The target was the phosphopantetheine-binding protein of a Caulobacter species: MSAQAMVKQDGGQDSVRRVLALVDAMLARKQRPAAAPDGDLREAGLSSLDTVNLMLAVEGEFDLFLPQDEMTPENFRSAEAIARLVERVA

The starting binder was a nanobody, numbered here sequentially along its chain: QVQLQESGGGLVQPGGSLRLSCAASGFTFDKGSFRWYRQAPGEEREFVAFIVDWIGYTNYADSVKGRFTISRDNGKNTLYLQMNSLKPEDTAVYFCVAKWSPGGQSWGQGTQVTVSS

The two are predicted to dock like this:
């Protein structure tokens, strides 16, 4: 008899908020407005280098090590996408 | 090759202070993220403090908030952990960790902190 699968819903909004704090700190250094949760981060002003640094900051914020094959443009397109990645990896 | 070298550990009385240092070579601190972990005997490794200096972002475990401060020395490629108001439960080996790329990380060998009367 297998354990019933549980849907985790308690951290999704918290994860997005925490990712946005990092993103907005980066955008503030570039004198750019805060990002929308689903907003494209390159359109918001983050360069490819900024994205690498964001990946590293996310790992520190959530105390995890992201699989390198999960560090893709799709997974880092928006704060919500990053939060989904964080929750899947955690 | 990235190498991390911790120092500054030792024996201190409760209520005392220590400053841990982590010297890095093989990369520059202007990129990446840096963390302190600790591990007491028979315990799992515990997060202590995190810094992304280039964006001014820090985070701490609840157990050390207000007592410990993570920082970096400009130009010396060195990470610090200032530990004040030390308690016996802070006794552990303290490790610094640097991550400079998605696939790269390095751990220091650790420095012992012992808080005992």
């Amino acid at each position: 008899m297998s354990a019933q699968a549980m849907v985790k819903q308690d951290g999704g909004q918290d994860s997005v908020r925490r990712v946005l704090a990092l993103v907005d700190a980066m955008l503030a250094r570039k004198q750019r407005p805060a990002a929308a949760p689903d907003g494209d981060l390159r359109e918001a002003g983050l360069s490819s280098l900024d994205t690498v640094n964001l990946m590293l900051a996310v790992e520190g914020e959530f105390d995890l090590f992201l699989p390198q094959d999960e560090m893709t443009p799709e997974n880092f397109r928006s704060a919500e996408a990053i939060a989904r990645l964080v929750e899947r990896v955690a | 090759q990235v190498q991390l070298q911790e120092s500054g550990g030792g024996l201190v009385q409760p209520g005392g202070s220590l400053r841990l240092s982590c010297a890095a070579s093989g990369f520059t601190f202007d990129k990446g993220s840096f963390r302190w972990y600790r591990q007491a005997p028979g315990e799992e490794r515990e997060f202590v403090a995190f810094i992304v200096d280039w964006i001014g972002y820090t985070n701490y475990a609840d157990s050390v908030k207000g007592r410990f401060t993570i920082s970096r020395d400009n130009g010396k490629n060195t990470l610090y952990l200032q530990m004040n108001s030390l308690k016996p439960e802070d006794t552990a080996v303290y490790f610094c960790v640097a991550k400079w790329s998605p696939g790269g990380q390095s751990w220091g060998q650790g420095t012992q902190v012992t808080v005992s009367s």

Every structure and binding outcome below came from computation, not experimental measurement.

The first trial made the change Pro102Asn in the binder's CDR3, where proline rested against target Met71. The binder with Pro102Asn was predicted to underperform the starting design, which remained the current lead. The variant could not be placed reliably on the target. Proline may have supplied both a nonpolar contact and useful loop stiffness.

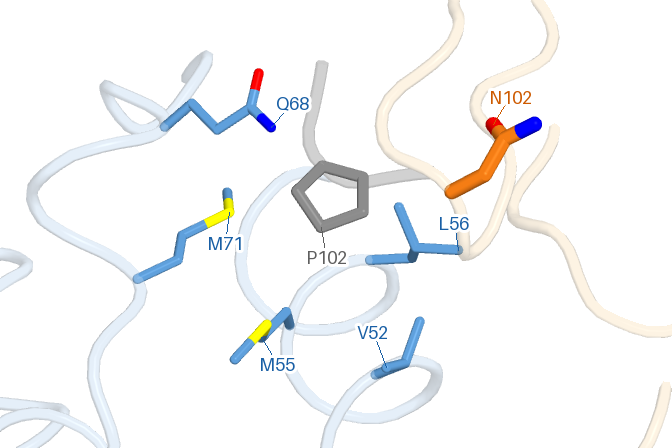
Pro102Asn is laid onto the earlier pose near target Leu56 and Met71, with the old side chain gray, the new one orange and target residues blue. In every panel, a dashed line is a polar contact in that particular model; a bond that most other predictions lack is treated as absent in the text.

Trial 2 tested Trp100Thr in CDR3, where tryptophan only grazed target Leu56. For this variant, the predicted strength of binding grew, and it became the current lead. Threonine touched Leu56 just as lightly, but binder Asn59 gained a hydrogen bond to target Glu61, and binder Pro102 settled against Leu56. Removing a bulky, little-used ring probably let other residues seat better.

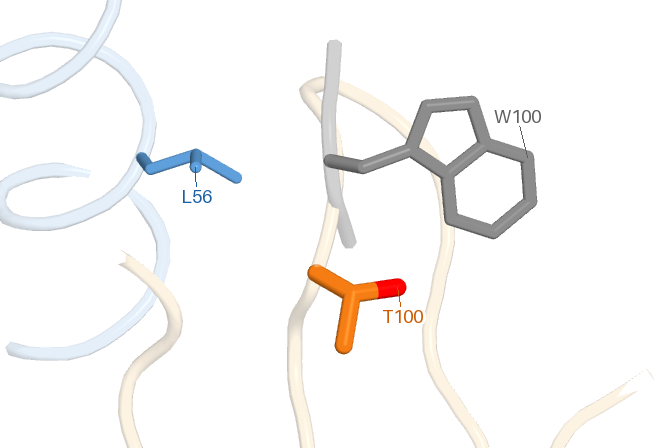
Trp100Thr is shown beside target Leu56.

Trial 3 made Phe50Tyr in CDR2, whose phenylalanine lay against target Gly60 and Glu61. Compared with the current lead, the computed outcome was strongly negative for binding. No dependable pose emerged. The added hydroxyl may have lacked room against the target helix.

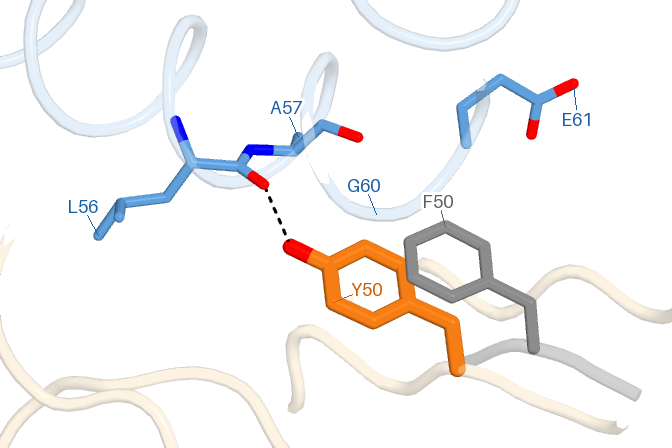
Phe50Tyr is shown with target Ala57, Gly60 and Glu61.

Trial 4 introduced Gln105Glu in CDR3, where glutamine leaned on target Phe65. With this change, predicted binding was essentially unaffected, and the current lead kept glutamine. Glutamate also leaned on Phe65, suggesting that this contact depended on the shape the two residues share more than on charge.

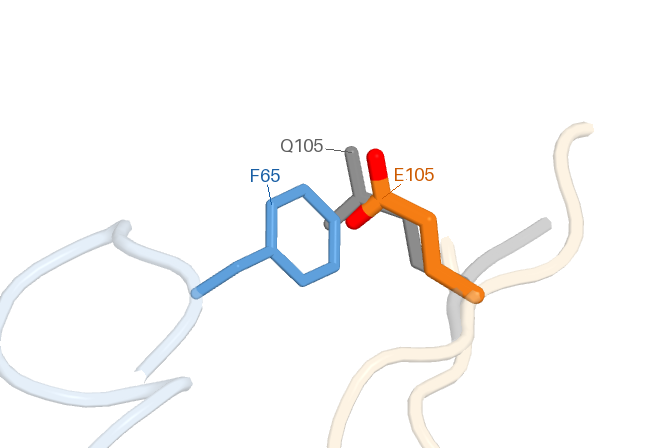
Gln105Glu is shown beside target Phe65.

Trial 5 tested Gly103Tyr in CDR3, where the glycine backbone hydrogen-bonded to target Glu59. When it was introduced into the current lead, modelled binding was weakened. Tyrosine lost that bond and only brushed target Gln68, while binder Lys99 replaced Pro102 against target Leu56. The ring apparently offered too little in return for disturbing the loop.

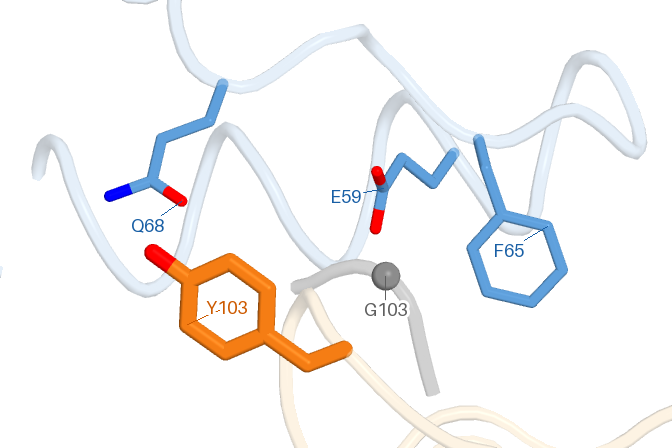
Gly103Tyr is shown with target Glu59, Phe65 and Gln68.

Trial 6 made Asn59Asp in CDR2, at the asparagine that hydrogen-bonded to target Glu61. The change seemed to hurt predicted binding badly, and left no trustworthy pose. Aspartate replaced a hydrogen-bond donor with a negative charge, which probably repelled Glu61.

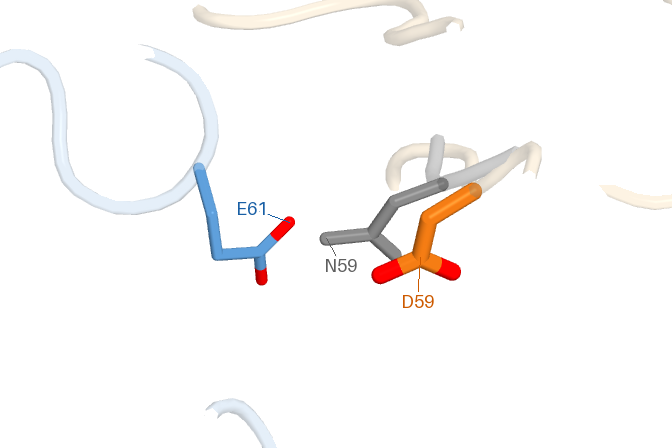
Asn59Asp is shown beside target Glu61.

Trial 7 tested Phe50Asp, replacing the CDR2 ring that covered target Gly60 and Glu61. This binder was predicted to fall far short of the current lead. Its placement was uncertain, but losing the ring and bringing an acid near Glu61 were both likely costs.

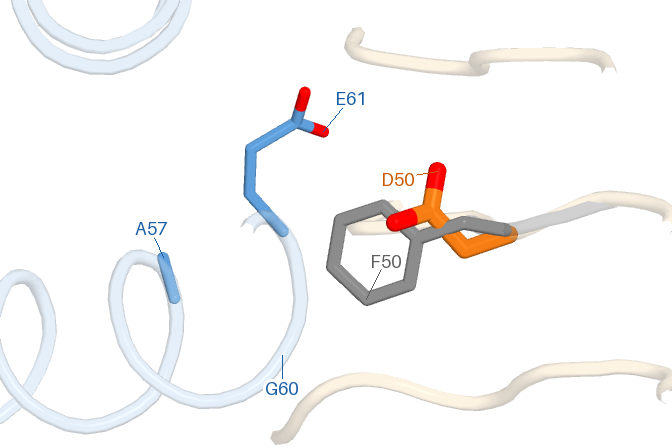
Phe50Asp is laid onto the earlier pose near target Ala57, Gly60 and Glu61.

Trial 8 introduced Ser33Thr in CDR1, where serine lightly touched target Leu56 and Gly60. For this variant, computed binding strength grew, and Ser33Thr/Trp100Thr became the current lead. Threonine kept those touches and also brushed target Ala57, while binder Trp54 and Pro102 drew away from target Met26 and Leu56, respectively. The extra methyl may have filled a small gap, though the contacts did not clearly explain the gain.

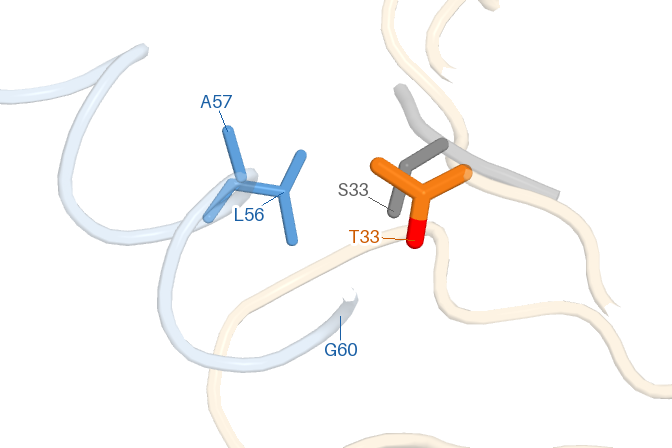
Ser33Thr is shown with target Leu56, Ala57 and Gly60.

Trial 9 made Trp54Phe in CDR2, where tryptophan sat against target Asn53 and formed a backbone hydrogen bond to target Arg29. Against the current lead, the computed outcome was negative for binding. Phenylalanine kept both contacts and, along with binder Thr33, packed against target Leu56, but binder Tyr57 lost its packing with target Glu61. The smaller ring may have changed how CDR2 seated.

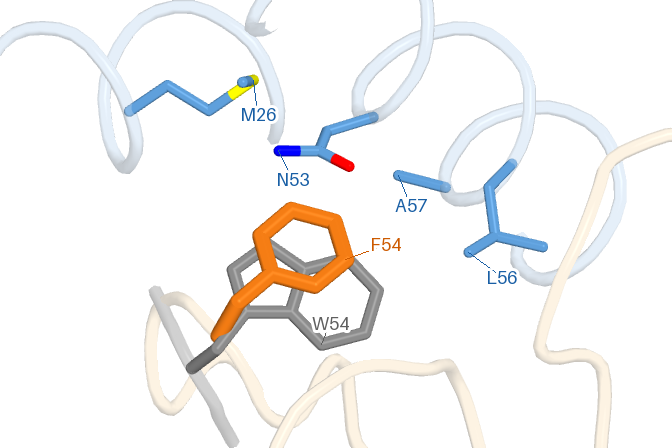
Trp54Phe is shown with target Met26, Asn53 and Leu56.

Trial 10 tested Ile55Gln in CDR2, where isoleucine nestled among target Ala25, Met26 and Arg29. Here, predicted binding suffered severely. No pose was reliable, but a polar amide presumably suited this largely nonpolar patch of helix poorly.

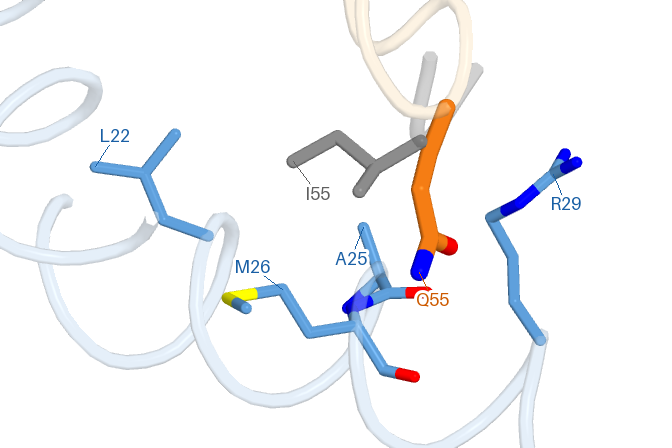
Ile55Gln is laid onto the earlier pose near target Ala25, Met26 and Arg29.

Trial 11 tried Ile55Phe at the same site, against target Ala25, Met26 and Arg29. When it entered the current lead, modelled binding was greatly weakened. Phenylalanine reached the same residues, but the binder shifted. Despite new contacts elsewhere, binder Arg35 lost its hydrogen bonds to the backbone of target Gly60 and Glu61, and binder Trp54 lost its bond to Arg29. The site apparently required the right size as well as nonpolar character.

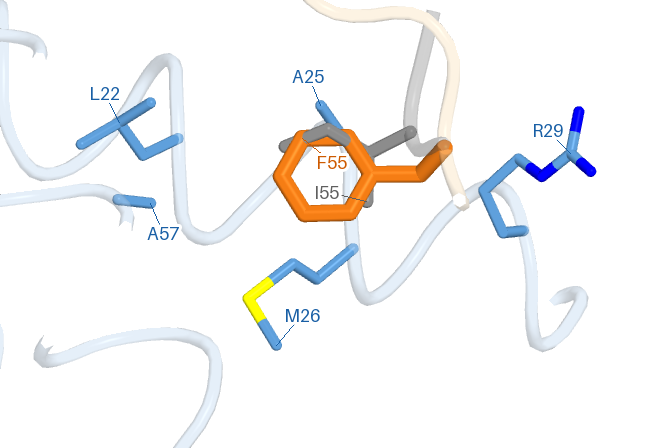
Ile55Phe is shown with target Ala25, Met26 and Arg29.

Trial 12 repeated Phe50Tyr, now with binder Thr33 present and phenylalanine still against target Gly60 and Glu61. The change again seemed to hurt predicted binding greatly. The pose remained uncertain, and Thr33 had apparently made the hydroxyl no easier to accommodate.

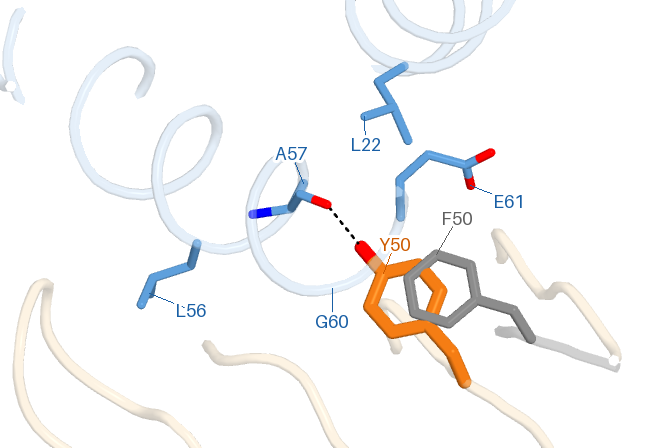
Phe50Tyr is shown with target Leu22, Ala57, Gly60 and Glu61.

Trial 13 made Tyr57Gly in CDR2, where tyrosine lay across target Ala21, Leu22 and Glu61 and hydrogen-bonded to that glutamate. The binder with Tyr57Gly was predicted to underperform the current lead by a wide margin, and could not be positioned with confidence. Removing the side chain presumably sacrificed both packing and hydrogen bonding, and may have loosened the loop.

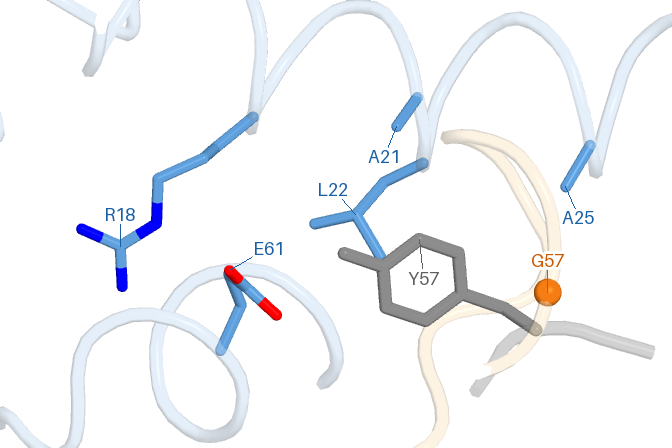
Tyr57Gly is laid onto the earlier pose near target Ala21, Leu22 and Glu61.

Trial 14 tested Phe50Ala, again at the CDR2 contact with target Gly60 and Glu61. For this variant, predicted binding strength shrank sharply, with no convincing pose. Having no side chain, target Gly60 left the helix surface open for a flat ring to cover, and alanine was probably too short to reach it.

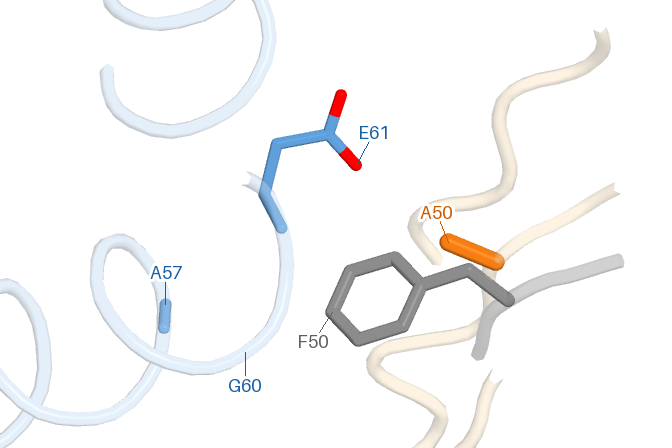
Phe50Ala is shown with target Ala57, Gly60 and Glu61.

Trial 15 introduced Lys99Arg in CDR3, where lysine ran along target Glu59, Gly60 and Asp63. Against the current lead, the computed outcome was positive for binding, and the change was carried forward. Arginine packed against target Glu59, Gly60 and Phe65, formed a salt bridge with Asp63 and hydrogen-bonded to the Leu64 backbone. Binder Trp54, Pro102 and Gly103 also regained contacts with target Met26, Met71 and Glu59, respectively. The broad guanidinium group probably helped by engaging an acid and a backbone carbonyl together.

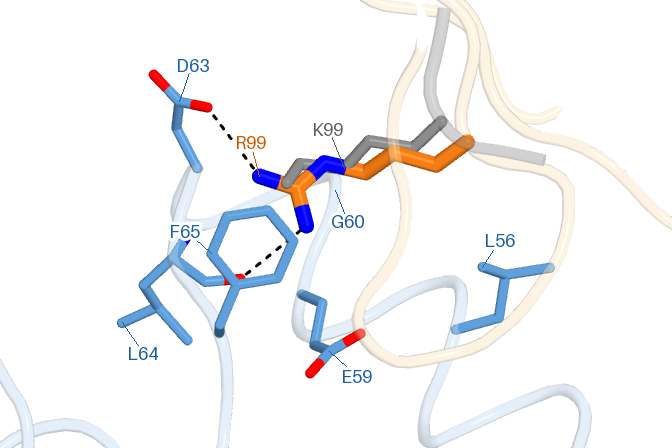
Lys99Arg is shown with target Glu59, Asp63, Leu64 and Phe65.

Trial 16 made Gly103Arg in CDR3, where the glycine backbone bonded to target Glu59. With this change, predicted binding improved, giving a new current lead. Arginine lost that bond and only skimmed target Phe65, Leu66 and Gln68. Binder Arg99 traded packing on target Glu59 and Gly60 for a hydrogen bond to the Glu59 backbone, binder Lys31 reached target Leu56, and binder Trp54 left target Met26. Since tyrosine had fared worse here, positive charge near an acidic surface, or the rearrangement itself, was a likelier cause than bulk.

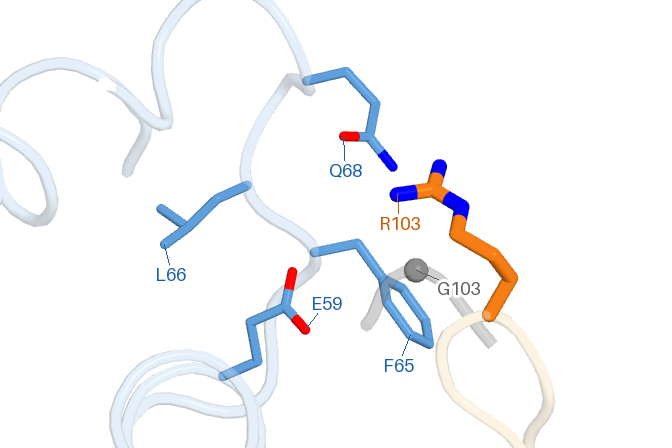
Gly103Arg is shown with target Glu59, Phe65, Leu66 and Gln68.

Trial 17 tested the CDR3 reversion Arg99Lys. This binder arginine bonded to the backbones of target Glu59 and Leu64, paired with Asp63 and rested on Phe65. When lysine was restored, modelled binding was weakened, so arginine stayed. Lysine kept the salt bridge and packed along the same stretch, but made neither backbone bond, suggesting that charge alone was insufficient.

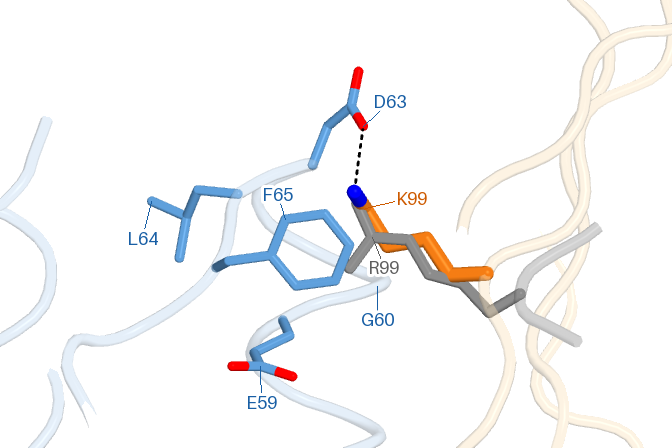
Arg99Lys is shown with target Glu59, Asp63, Leu64 and Phe65.

The best design overall carried Ser33Thr/Lys99Arg/Trp100Thr/Gly103Arg. It had a confidently modelled interface and was predicted to bind far better than the starting design.

Its sequence was: QVQLQESGGGLVQPGGSLRLSCAASGFTFDKGTFRWYRQAPGEEREFVAFIVDWIGYTNYADSVKGRFTISRDNGKNTLYLQMNSLKPEDTAVYFCVARTSPRGQSWGQGTQVTVSS

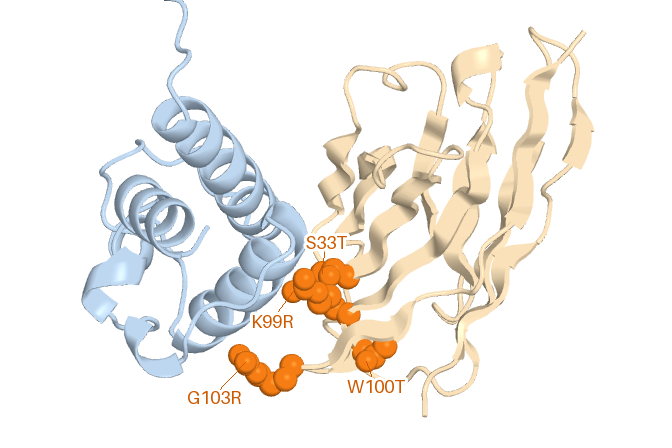
The final complex is shown with the target pale blue, the binder pale orange and side chains that differ from the start as orange spheres.

The predictions favored a binder whose CDR2 fitted closely against the target helices. That meant phenylalanine at binder position 50 over target Gly60 and Glu61, a compact nonpolar isoleucine at 55 against target Ala25, Met26 and Arg29, and tryptophan in preference to phenylalanine at 54. Binder Tyr57 and Asn59 supplied hydrogen bonds to target Glu61. Binder Arg35 and Tyr37 engaged the neighboring target backbone and Asp63, though neither was varied.

In CDR3, the predictions favored arginine at 99 to pair with target Asp63 and nearby backbone carbonyls, supported by threonine at 100, proline at 102 and arginine at 103. In CDR1, they preferred threonine to serine at 33. They argued most strongly against placing acids near target Glu61, removing the ring or adding a hydroxyl at binder Phe50, stripping the side chain from binder Tyr57, and putting a polar or larger aromatic residue at binder position 55.